# Side-chain replacements in a minibinder against tRNA-splicing endonuclease

The target was the tRNA-splicing endonuclease (endA) of *Methanosarcina mazei*.

Target sequence: MNLLKTQLKGDRVLAGKEAVAELYKTGYFGRPKDDGLELSLVEAAYLQSRGKLDIELEGKLLGFRAFFEQASLRQQNFELKYIVYKDLKERGYYVQPSAADFRVYPRGSHPGKSAAKIFVHVLSERQPLSVKLLQESVASAENVHKQFILAVVDEESDLTFYEIKSASPKGEMPEPFPAVKADATFLEDRVIAWDAEASGALYSRGFYGKMLDPERLQLSLVESLYLFSRGVIVVRDRKGKIFSFDEFVEKASEIEGSFLRKYSAYKALRDSGHVVKTGFKFGTHFRVYRKVESIEKIPHSEYLVNVIPEDYEFRLPVMSGAVRLANSVRKRMLFAVEKGEEVEYLDIGRVKM

Starting binder sequence: SPEIQEEIQKLLKEIQDLAKRAKELGDPLAARLVQFMARIIKEFLERLLYTGDELLLELAKQFIKRLEQRVKRLEQQAEEG

All structures and binding effects described here were predicted computationally, not measured.

## Round 1: Q5E

Q5E was predicted to be neutral, so the starting design remained the current lead. Neither glutamine nor glutamate at this position in the binder's first helix made a lasting contact with the target, which probably left the new charge with little to act on.

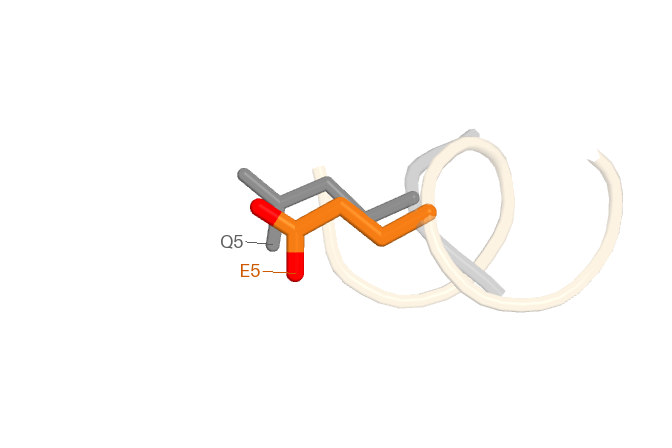
Q5E, with the old side chain gray and the new one orange; target residues, blue in close-ups, are too distant to appear here. Only one of the repeated predictions is pictured each time, with dashes for its possible hydrogen bonds; the text follows the consensus of the predictions, so the two can differ.

## Round 2: R66N

R66N left computed binding about the same and was not kept. In the binder's third helix, Arg66 had formed salt bridges with target Asp246 and Glu247 and a hydrogen bond with target Ser244. The shorter, uncharged asparagine lost both bridges but kept the hydrogen bond and rested against that serine, suggesting that these charge pairs were dispensable.

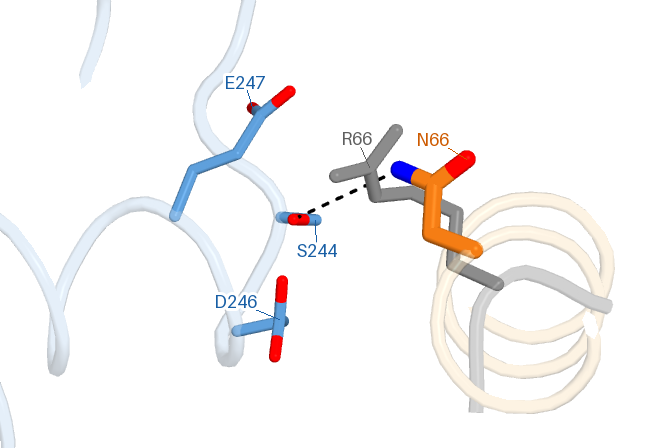
R66N beside target Ser244, Asp246 and Glu247.

## Round 3: L55F

With L55F, computed binding went up, and the variant became the current lead. Binder Leu55, in the third helix, had only grazed target Lys181, whereas phenylalanine packed against it. Lysine carries a long hydrocarbon stem beneath its charged tip, and a broad aromatic ring plausibly covered that stem better.

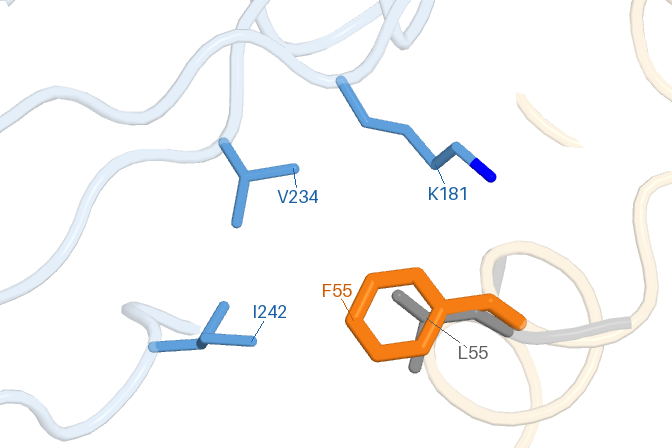
L55F with target Lys181, Val234 and Ile242.

## Round 4: R39N

R39N ranked level with the current lead and was set aside. Like arginine, asparagine at this second-helix position lay against target Glu341. Binder Gln35 gained a hydrogen bond to that glutamate, while binder Arg32 and Leu33 lost their packing against target Leu260, so gains and losses may have cancelled.

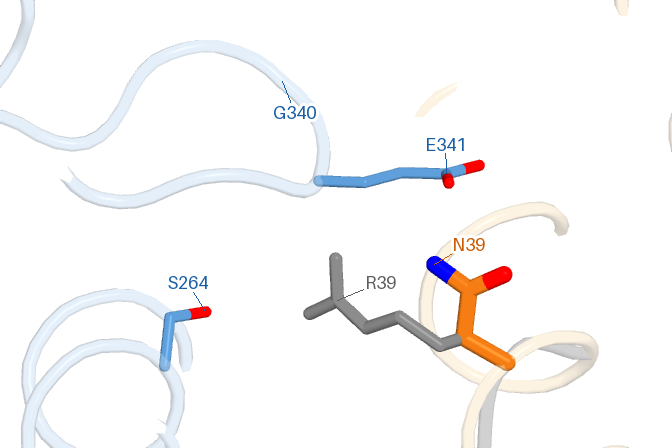
R39N near target Ser264, Gly340 and Glu341.

## Round 5: R39M

R39M was probably inferior by the score and was not adopted. Methionine still touched target Glu341, while binder Leu33 lost its contact with target Leu260. Removing a positive charge beside a glutamate might seem the obvious cause, but asparagine had shed the same charge and the same leucine contact without penalty. The contacts offered no clear explanation.

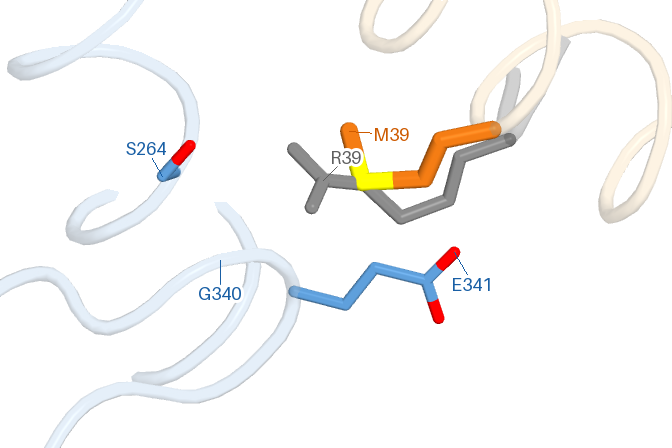
R39M near target Ser264, Gly340 and Glu341.

## Round 6: Q35R

Computed binding held steady with Q35R, and the current lead stayed as it was. Neither side chain at this second-helix position engaged the target consistently. Binder Met37 and Ile41 lost contacts with target Val249 and Phe245, respectively, at no evident cost.

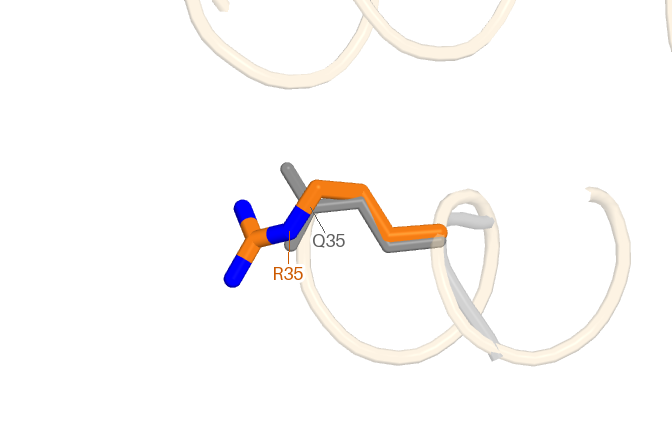
Q35R, with no target residue near enough to draw.

## Round 7: L49M

L49M ranked slightly higher and was carried forward alongside L55F. Neither leucine nor methionine, late in the binder's second helix, had a stable contact with the target, so the interface did not account for this small gain.

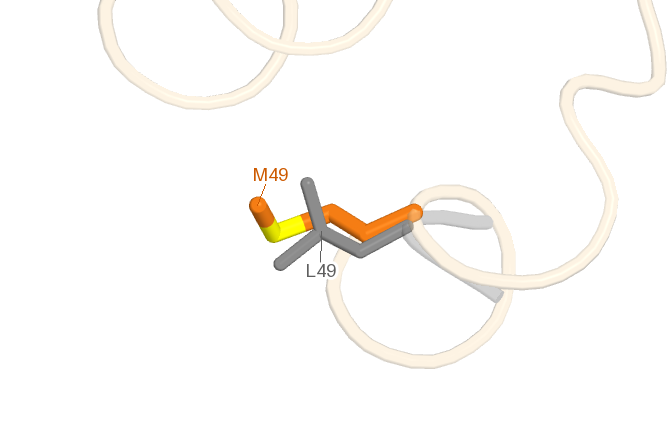
L49M, with no target residue within drawing range.

## Round 8: I40L/I41W/F63V/R70H

I40L/I41W/F63V/R70H was predicted to be strongly deleterious and was discarded. In the current lead, binder Ile40 and Ile41 from the second helix and Phe63 from the third converged on target Phe245. Binder Ile40 also met target Leu225, and binder Arg70 formed salt bridges with target Asp246 and Glu250.

The variant could not be placed reliably on the target, leaving its contacts uncertain. A bulky tryptophan and a small valine may have spoiled the fit of the hydrophobic cluster, and histidine would be a poor substitute in the salt bridges, but no single replacement could be blamed.

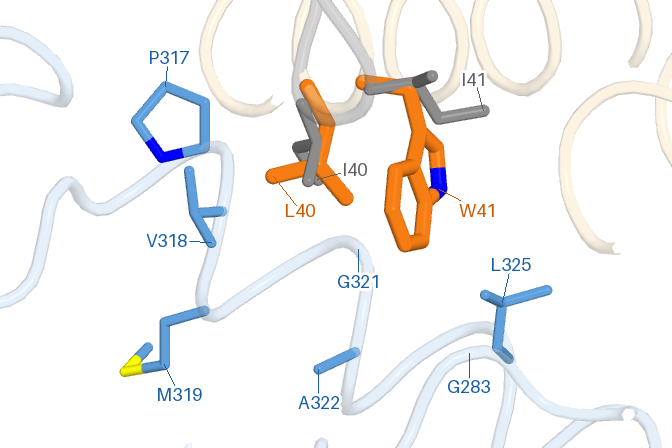
I40L/I41W, with the old binder laid onto the new pose near target residues including Pro317, Val318, Met319 and Leu325.

## Round 9: R32K/F44S/F55Y/F63M

Computed binding fell sharply with R32K/F44S/F55Y/F63M, so the current lead was retained. Binder Arg32 had paired with target Glu338 and leaned on target Leu260. Binder Phe44 and Phe63 had both touched target Phe245, while binder Phe55 covered target Lys181 and Ile242.

Again, no trustworthy binding arrangement emerged. Losing two aromatic rings around target Phe245, one to a small polar serine, was a plausible cause, although the four replacements were not tested separately.

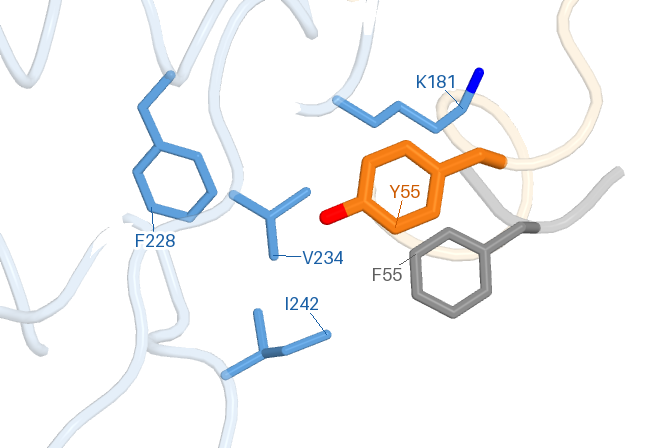
F55Y among target Lys181, Phe228, Val234 and Ile242.

## Round 10: Q35R/M37L/R39M/R47K/M49L

Q35R/M37L/R39M/R47K/M49L was superior by the score and became the current lead, undoing L49M in the process. All five positions lay in the binder's second helix. Leu37 kept methionine's contacts with target Asp246 and Val249 and also reached target Phe245. Binder Met39 gave up arginine's packing against target Glu341 and only brushed target Lys267, while binder Arg35 just reached that glutamate. Binder Lys47 stayed against target Arg230, and binder Leu49 had no regular partner.

The branched leucine at position 37 may have fitted the hydrophobic patch better, but no variant isolated it. Q35R alone had been neutral and R39M probably deleterious in the predictions, so those single replacements were a poor guide to the combination.

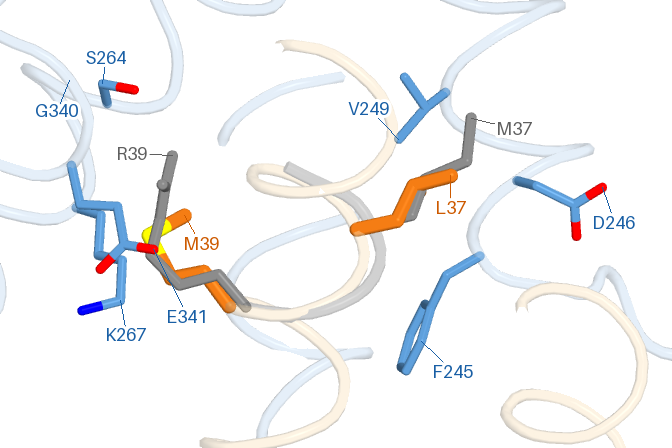
M37L/R39M with target residues including Phe245, Asp246, Val249, Lys267 and Glu341.

## Round 11: Q9R/M39L/K47R

The prediction for Q9R/M39L/K47R was neutral, and the set was not kept. Binder Leu39 regained packing against target Glu341, while binder Arg47, like lysine, sat against the similarly charged target Arg230. Position 9, in the binder's first helix, had no persistent target contact before or after.

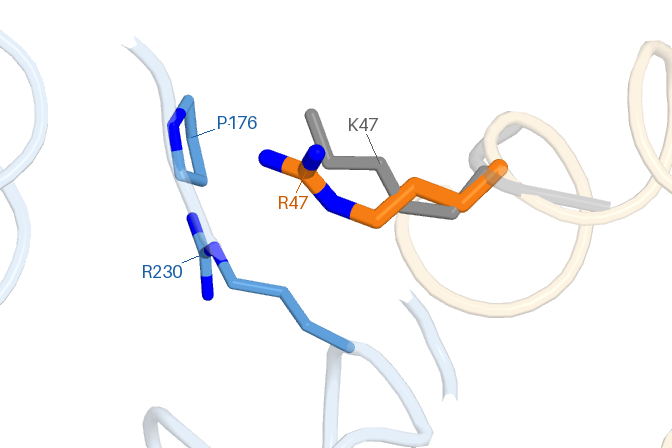
K47R beside target Pro176 and Arg230.

## Round 12: L33I/Q77R

L33I/Q77R ranked about even with the current lead and did not displace it. In the second helix, binder Leu33 had lightly touched target Val249 and Leu260, and isoleucine skimmed only the latter. Binder position 77, in the third helix, engaged the target in neither form. Both sites were probably too peripheral for these replacements to matter.

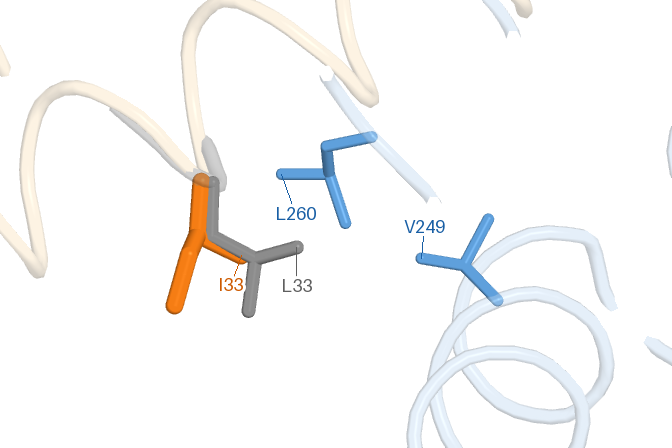
L33I next to target Val249 and Leu260.

## Round 13: Q9R/K23Q/K47R

Q9R/K23Q/K47R made no appreciable difference to computed binding and was dropped. The two first-helix positions remained without steady target partners. Binder Arg47 added packing against target Pro176 and hydrogen bonds to the backbone of target Phe177 and Arg230. Such bonds replace ones made with water, which may be why they brought no net gain.

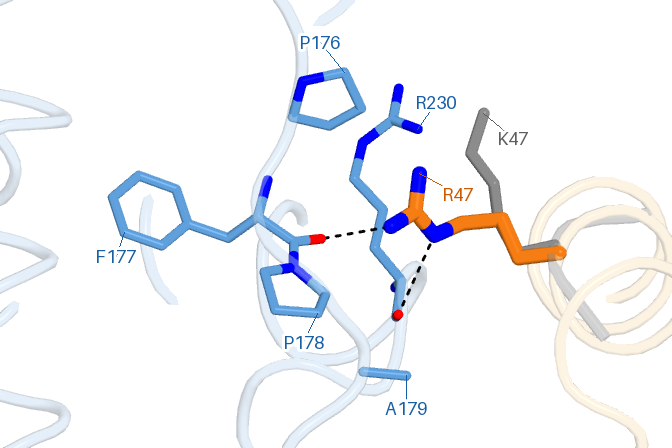
K47R with target Pro176, Phe177, Pro178, Ala179 and Arg230.

## Round 14: V34I/K47R

V34I/K47R was predicted to be neutral, leaving the current lead in place. Neither valine nor isoleucine at position 34, in the binder's second helix, held a target contact. Binder Arg47 again hydrogen-bonded to the backbone of target Phe177 and Arg230, reinforcing the impression that lysine served equally well without those bonds.

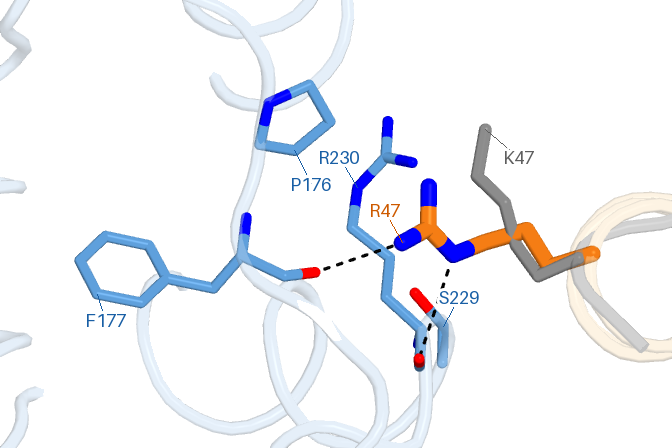
K47R with target Pro176, Phe177, Ser229 and Arg230.

## The final design: Q35R/M37L/R39M/R47K/L55F

The best design overall came from round 10 and ranked far higher than the start, with a confidently predicted interface.

Final binder sequence: SPEIQEEIQKLLKEIQDLAKRAKELGDPLAARLVRFLAMIIKEFLEKLLYTGDEFLLELAKQFIKRLEQRVKRLEQQAEEG

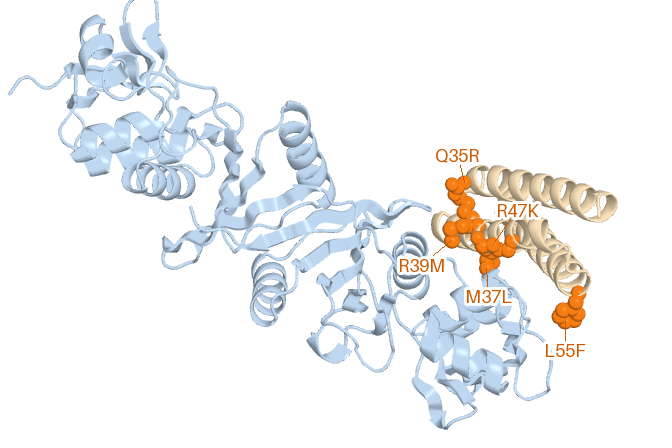
The whole final complex, with the target pale blue, the binder pale orange and side chains that differ from the start as orange spheres.

## What this target wants from a binder

The predictions favored a hydrophobic face built from the binder's second and third helices. Binder Leu37, Ile40, Ile41, Phe44 and Phe63 surrounded target Phe245, and an aromatic ring at binder position 55 suited target Lys181 better than leucine did. Binder Phe36, never varied, covered target Leu225, Val249, Leu260 and Tyr263.

Around that face, the best design kept complementary charges: binder Arg32 with target Glu338, binder Glu43 with target Arg230 and Lys267, and binder Arg70 with target Asp246 and Glu250. Their individual worth was not tested. Binder position 66 accepted a neutral hydrogen-bonding side chain, position 47 took lysine or arginine, and position 39 did not require a charge.

The predictions argued against reshaping several core side chains at once, particularly in combinations that removed the rings of binder Phe44 or Phe63. They offered little reward for extra hydrogen bonds at the rim or for replacements away from the interface.